# A nanobody at the loops of a PRC-barrel protein

Target, a PRC-barrel domain-containing protein from Actinomycetes: MSILVQDLNQWKSAPVLDVSDAKIGTLASVYVDAATDEWLFAAVETGVVGFKKAVLVPLDGAAVGRHDIRVAFSKETVKAAPSFGTDEELGPDDEPRIYVHYGMEYSPADTPSGRRLARR

Starting binder, a nanobody (VHH) of 122 residues: QVQLVESGGGLVQPGGSLRLSCAASGFTSSIRVRGWYRQAPGKQRELVARFNTDGTINYADSVKGRFTISGDNAKNTVYLQMNSLKPEDTAVYYCNAAARIPYSPVLLEAYWGQGTQVTVSS

The two are predicted to dock like this:
Amino acid sequence: MSILVQDLNQWKSAPVLDVSDAKIGTLASVYVDAATDEWLFAAVETGVVGFKKAVLVPLDGAAVGRHDIRVAFSKETVKAAPSFGTDEELGPDDEPRIYVHYGMEYSPADTPSGRRLARR
Amino acid sequence: QVQLVESGGGLVQPGGSLRLSCAASGFTSSIRVRGWYRQAPGKQRELVARFNTDGTINYADSVKGRFTISGDNAKNTVYLQMNSLKPEDTAVYYCNAAARIPYSPVLLEAYWGQGTQVTVSS
């Protein structure tokens, strides 16, 4: 069982750093594969007070430090990803756009919703 | 018991060379990422060179063509060859490694060395 999963409440607001140690934002939540519960993306809160938004960044190759998470992508790449409001749920059309942005292959899940991702 | 031990730092004149070494020991999971970061006084820590999980290498633009990262799997050691050194290369250089976390298919755990000082000054 992953330390990050068990300690999510302790990890909320943890700094999320890019591959070069530049701060992207803070951890808001985690998205998993809806069928397998495998961790796929971090939802990262960015922006300033009053203008907060969230972007998803893949967790593949991410390294957990003592008080931070470093992802394997540049801040530039992550900031260019599709964004959504911090209170918004990810829409079904958002999933394929996020996958395309990161060069990942997407297929709709065989679930009642058709969703590949679930927020944890 | 996990240790990353840097060596090879020192004082050197502009245009000179240094070779840093980082020996890893005590790891019980596979190391998937190895790299070098540096931090100059009053600045944020920044990437210098990194072996990625897919075998590709990232270099900071400021060191491309001058620095070379390499590894010796038999000694569990990564190296940074620094040529054509400039005063702006003055910093503490940190070894970084990221290893698999048990029961996680994708996440890694980061480890850092204590750092070695490199000073480039006439």

The site consisted mostly of target loops. The binder's CDR3 loop lay beside target Glu38 and Trp39 and ran along the segment from Leu59 to Val64. Nearby, binder framework residues Tyr37, Arg45 and Leu47, with Arg50 of CDR2, met the target loop from Val19 to Asp21. Numbering is sequential along each chain and follows no antibody scheme.

All structures and binding effects described here, however plausible, were computed rather than measured. Each mutant was built on the best design so far, called the baseline, and compared with it.

## CDR3 along the target loops

The first mutant combined L107Q and L108V. Binder Leu107 had rested on target Trp39 and Leu59, while Leu108 had covered target Gly61, Ala62 and Ala63 and formed main-chain hydrogen bonds with Ala62 and Val64. The mutant's predicted grip on the target loosened greatly. No reliable bound structure emerged. Making one leucine polar and shortening the other may have weakened hydrophobic packing, but the effects could not be separated.

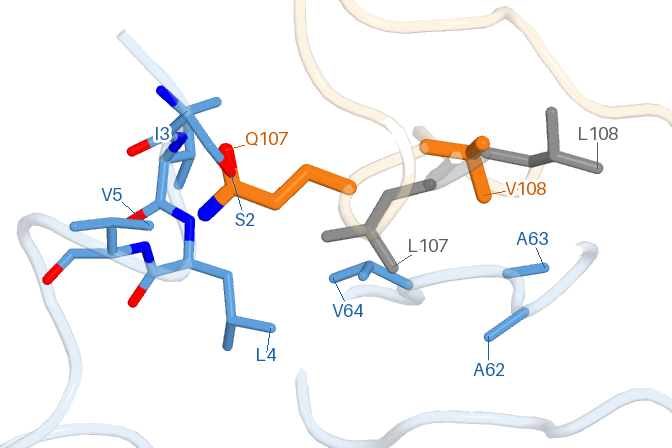
L107Q and L108V laid onto the baseline pose, with old side chains in gray, new ones in orange, and target residues, including Val5 and Ala62 to Val64, in blue. Only one of the repeated predictions is pictured each time, with dashes for its possible hydrogen bonds; the discussion ignores those that don't recur across predictions.

The next mutant paired Y103F with V106F. Binder Tyr103 had touched target Met1, and Val106 had touched target Leu59. With both mutations installed, the nanobody was predicted to be an inferior binder. Its position on the target was uncertain, so the contacts could not show whether the missing hydroxyl at 103 or the added bulk at 106 was responsible.

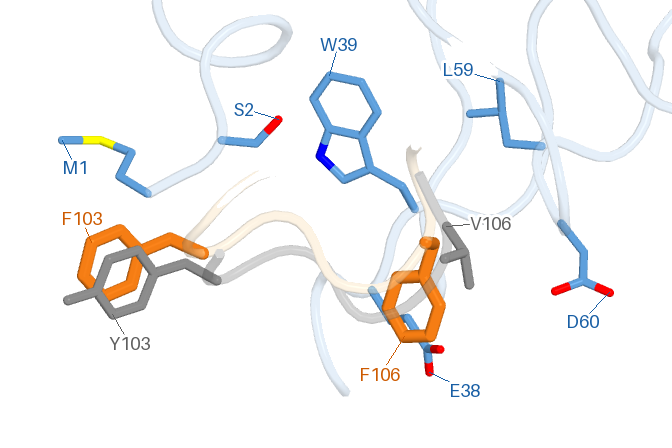
Y103F and V106F laid onto the baseline pose near target Met1, Glu38, Trp39 and Leu59.

L108T was examined alone, replacing the leucine that lay over target Gly61 to Ala63. Computed binding was greatly diminished, and the starting design remained the baseline. The mutant could not be placed with confidence. Threonine is shorter and more polar than leucine and branches next to the backbone, so it probably covered this segment poorly and may have disturbed the main-chain pairing.

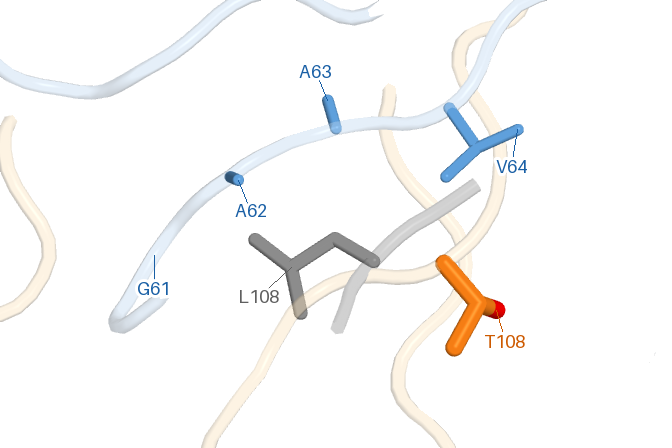
L108T laid onto the baseline pose beside target Gly61, Ala62, Ala63 and Val64.

## Around target Glu38 and Asp60

A98D and V106R were introduced together. Binder Ala98 had only grazed target Ala63, and Val106 had leaned on target Leu59. This mutant probably bound better, according to the prediction, and it became the baseline.

Arg106 formed salt bridges with target Glu38 and Asp60, lay against Glu38 and Leu40, and made a main-chain hydrogen bond with Gly61. Asp98 lightly touched target Ala63 and Arg70, while binder Trp112 lost contact with Arg70. Charge pairing or the added backbone bond could have helped, although neither mutation was tested alone.

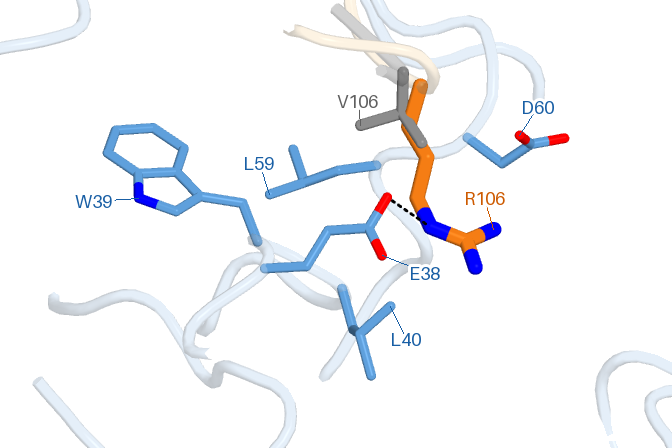
V106R beside target Glu38, Trp39, Leu40, Leu59 and Asp60.

P105N replaced a binder proline that just brushed target Glu38. The thing to know about this mutation was that it left the predicted interaction essentially alone, and it was not kept. Asn105 made the same marginal contact, which suggested that neither side chain contributed much.

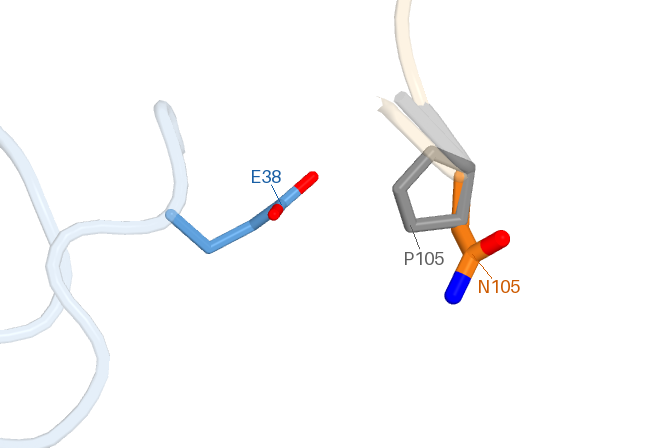
P105N next to target Glu38.

## Target Trp39 and the adjoining backbone

L107F altered the binder leucine seated against target Trp39 and Leu59. For this mutant, the predicted affinity declined steeply, and leucine stayed. There was no dependable pose from which to read new contacts. Since phenylalanine is also hydrophobic, the likely difficulty was shape: a broad, rigid ring may not fit where a branched aliphatic chain does.

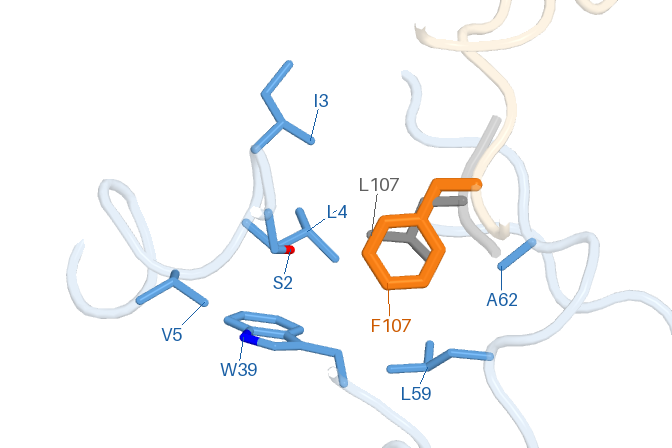
L107F among target Ser2 to Val5, Trp39, Leu59 and Ala62.

Another mutant carried S104Y and L108Y. Binder Ser104 had made no lasting contact, whereas Leu108 in this baseline touched target Gly61 and Ala63 and paired its backbone with Ala62 and Val64. The modelled grip on the target tightened, and both mutations entered the baseline.

Tyr104 reached target Val5 and Trp39, Tyr108 preserved the leucine's contacts, and binder Trp112 returned to target Arg70. Either ring might have buried more nonpolar surface, and this mutant alone could not divide the credit.

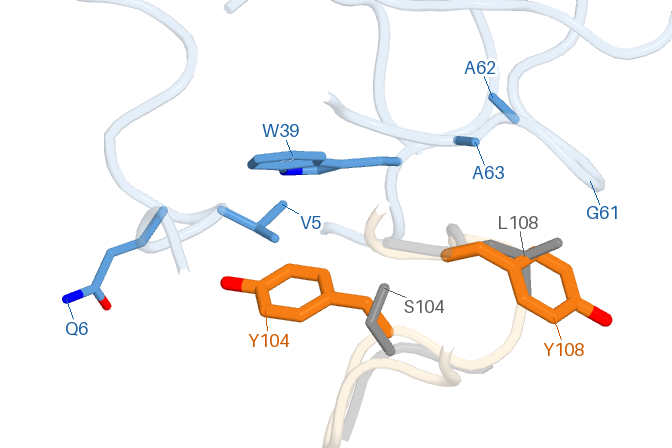
S104Y and L108Y with target Val5, Gln6, Trp39 and Gly61 to Ala63.

L107R put a charged side chain in place of the leucine on target Trp39 and Leu59. With it installed, the nanobody was expected to be a poorer binder, so the baseline stood.

Arg107 hydrogen-bonded to the backbone of both target residues and still lay on Leu59, but no longer packed against Trp39. The framework contacts also shifted. Binder Arg45 lost its salt bridge to target Asp21, Tyr37 moved its hydrogen bond from target Val19 to Asp21, and binder Arg34 replaced Arg45 near the like charge of target Arg70. The new polar bonds apparently did not repay the lost packing and the rearrangement.

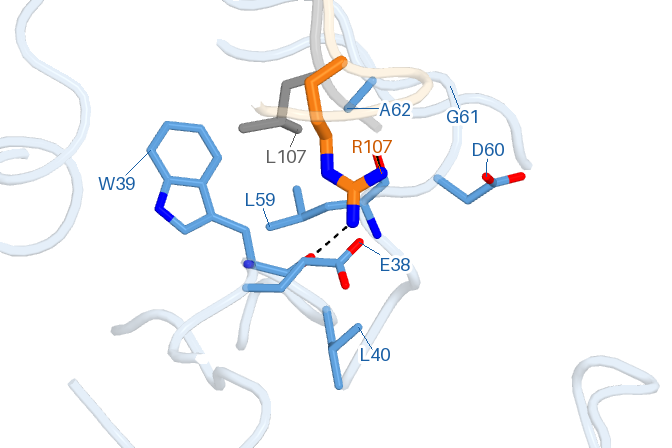
L107R amid target Glu38 to Leu40 and Leu59 to Ala62.

Next, Y104V was examined, removing the binder ring that rested on target Val5 and Trp39. Predicted binding was essentially unaffected, and the baseline retained tyrosine. Val104 made no persistent contact, while binder Leu107 gained one with target Ala62. The ring at 104 thus seemed dispensable, pointing to L108Y as the likelier source of the earlier gain.

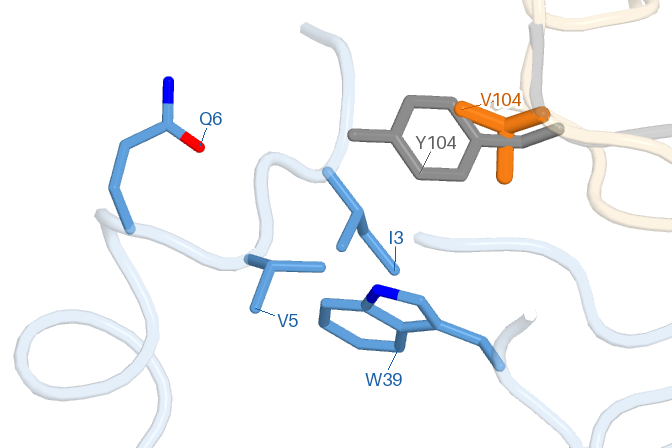
Y104V near target Ile3, Val5, Gln6 and Trp39.

R106G removed the binder side chain that formed salt bridges with target Glu38 and Asp60. The mutant probably bound better, as modelled, and became the new baseline. Gly106 kept only the main-chain hydrogen bond to target Gly61, so the contacts did not explain the gain. Glycine may have allowed a more relaxed backbone conformation. Exposed salt bridges also often yield little, because forming them means shedding water and immobilizing a long side chain.

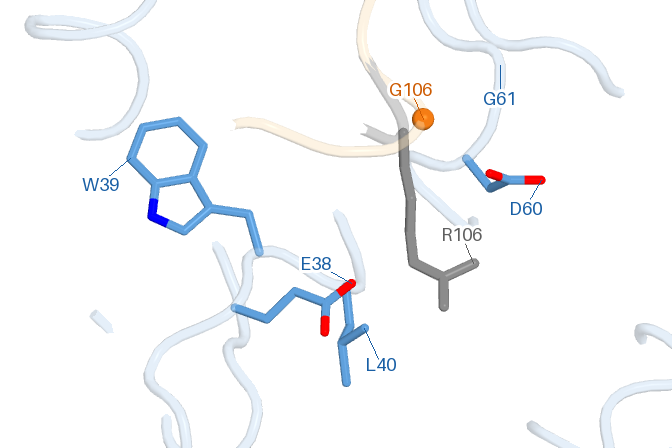
R106G beside target Glu38, Trp39, Leu40, Asp60 and Gly61.

## Target Gly61 to Val64 and the surrounding rim

L107R was then combined with A110Y. Binder Leu107 had sat against target Trp39 and Leu59, and Ala110 had shared a main-chain hydrogen bond with target Val64. The main finding was that this pair severely weakened the computed interaction, and it was discarded. No convincing complex was obtained. Arginine at 107 had already been unfavorable in an earlier baseline, and a bulky residue at 110 may have added strain to the backbone pairing.

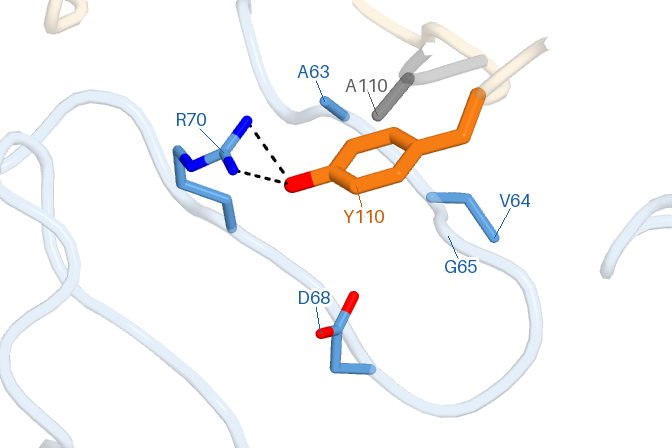
A110Y near target Ala63, Val64, Gly65, Asp68 and Arg70.

Y108W and E109F changed adjacent binder residues. Tyr108 had covered target Gly61 to Ala63, and Glu109 had made glancing contact with target Ser2 and Val64. For this mutant, the expected affinity declined sharply, and neither mutation was retained.

Trp108 kept the backbone bonds to target Ala62 and Val64 and still lay on Gly61 and Ala63, but lost the packing on Ala62. Phe109 settled against target Val64. The larger indole may have fitted less well, or replacing glutamate may have been costly, but these modest contact changes did not account for so large a loss.

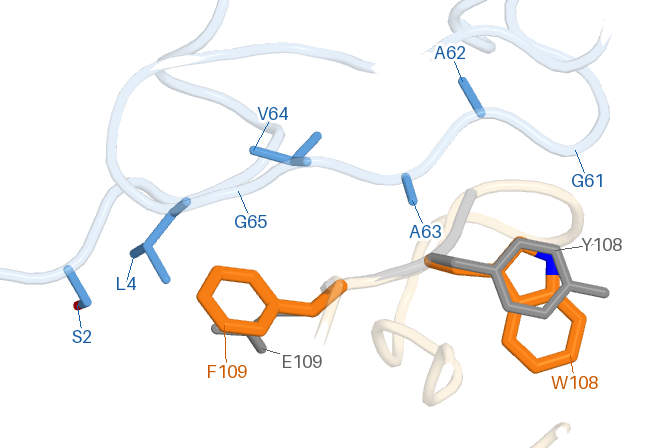
Y108W and E109F with target Ser2, Leu4 and Gly61 to Gly65.

N58Y, in CDR2, was paired with Y104F. Binder Asn58 had skimmed target Val19, and Tyr104 had lain on target Val5 and Trp39. The predicted grip loosened greatly, leaving the baseline unchanged.

Phe104 kept the tyrosine's contacts and added target Ser2. Tyr58 found no stable partner, and target Val19 lost both its backbone hydrogen bond with binder Tyr37 and its packing with binder Arg50. Because position 104 had tolerated valine, disruption around Val19 by N58Y was the more plausible cause, though it was not isolated.

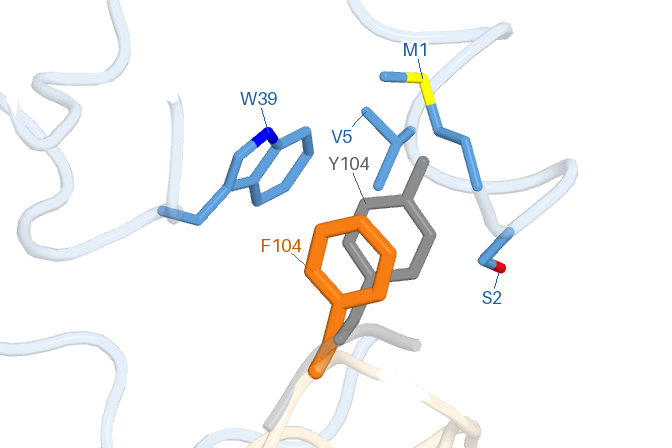
Y104F beside target Met1, Ser2, Val5 and Trp39.

Y108L restored the original leucine where tyrosine had spanned target Gly61 to Ala63. With this reversion installed, the nanobody was predicted to be an inferior binder, and tyrosine was kept.

Leu108 maintained the backbone bonds but did not pack on target Ala62. Binder Arg50 also left target Val19, while Glu109 gained a hydrogen bond to the backbone of target Ser2. This single mutation supported a real preference in the models for tyrosine, perhaps because its flat ring covered these small target residues more fully.

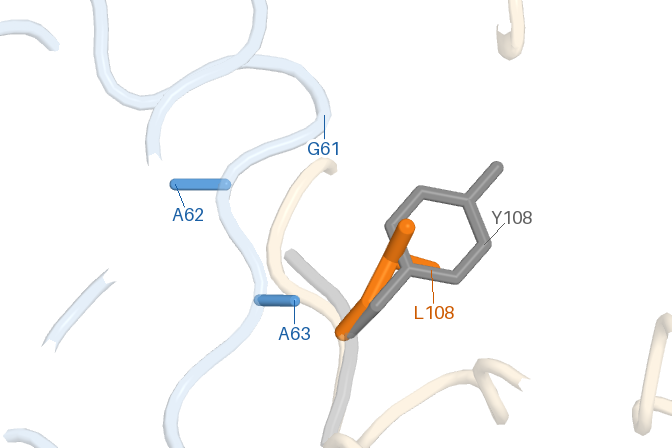
Y108L over target Gly61, Ala62 and Ala63.

G106S and E109G were examined together. Binder Gly106 had bonded to the backbone of target Gly61, and Glu109 had lightly touched target Ser2 and Val64. Modelled binding was greatly diminished, and the pair was not adopted. The bound arrangement could not be established. Serine may have restricted the loop at 106, or glycine at 109 may have made the paired stretch too flexible.

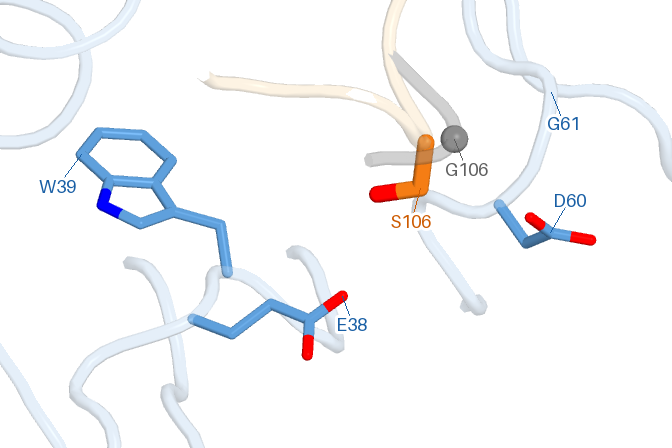
G106S near target Glu38, Trp39, Asp60 and Gly61.

## The interface as a whole

The best design carried A98D, S104Y, V106G and L108Y. It was predicted to bind far better than the starting nanobody, with moderate confidence in the modelled interface.

Final sequence: QVQLVESGGGLVQPGGSLRLSCAASGFTSSIRVRGWYRQAPGKQRELVARFNTDGTINYADSVKGRFTISGDNAKNTVYLQMNSLKPEDTAVYYCNADARIPYYPGLYEAYWGQGTQVTVSS

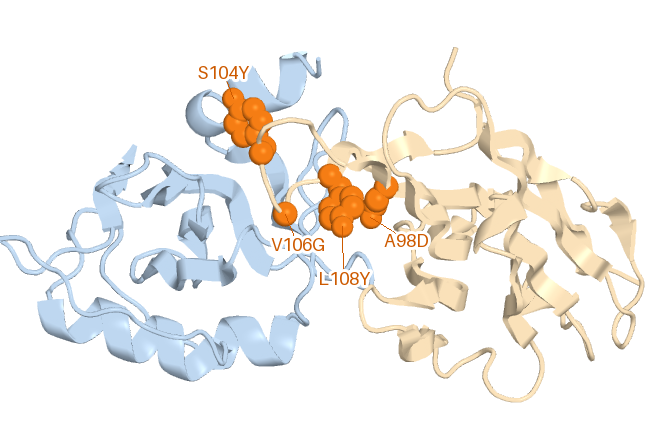
The final complex, with the target in pale blue, the binder in pale orange, and side chains that differ from the start as orange spheres.

The predictions favored a CDR3 that paired its backbone at positions 106, 108 and 110 with target Gly61, Ala62 and Val64. Within that stretch they preferred glycine at 106, leucine at 107 against target Trp39 and Leu59, and tyrosine at 108 across target Gly61 to Ala63. Binder positions 104 and 105 were more permissive, accepting valine and asparagine respectively. In support, binder Tyr37, Arg45, Leu47 and Arg50 held the target's Val19 to Asp21 loop, while binder Asn96 and Asp98 met target Arg70 through a hydrogen bond and a salt bridge, although none of these was tested alone.

The predictions disfavored phenylalanine or arginine at 107 and threonine at 108. Paired mutations gave less direct warnings against tryptophan at 108, replacing Glu109, and placing large rings at 58, 106 or 110. Overall, they favored backbone pairing and closely fitted side chains over added bulk or salt bridges to target Glu38 and Asp60.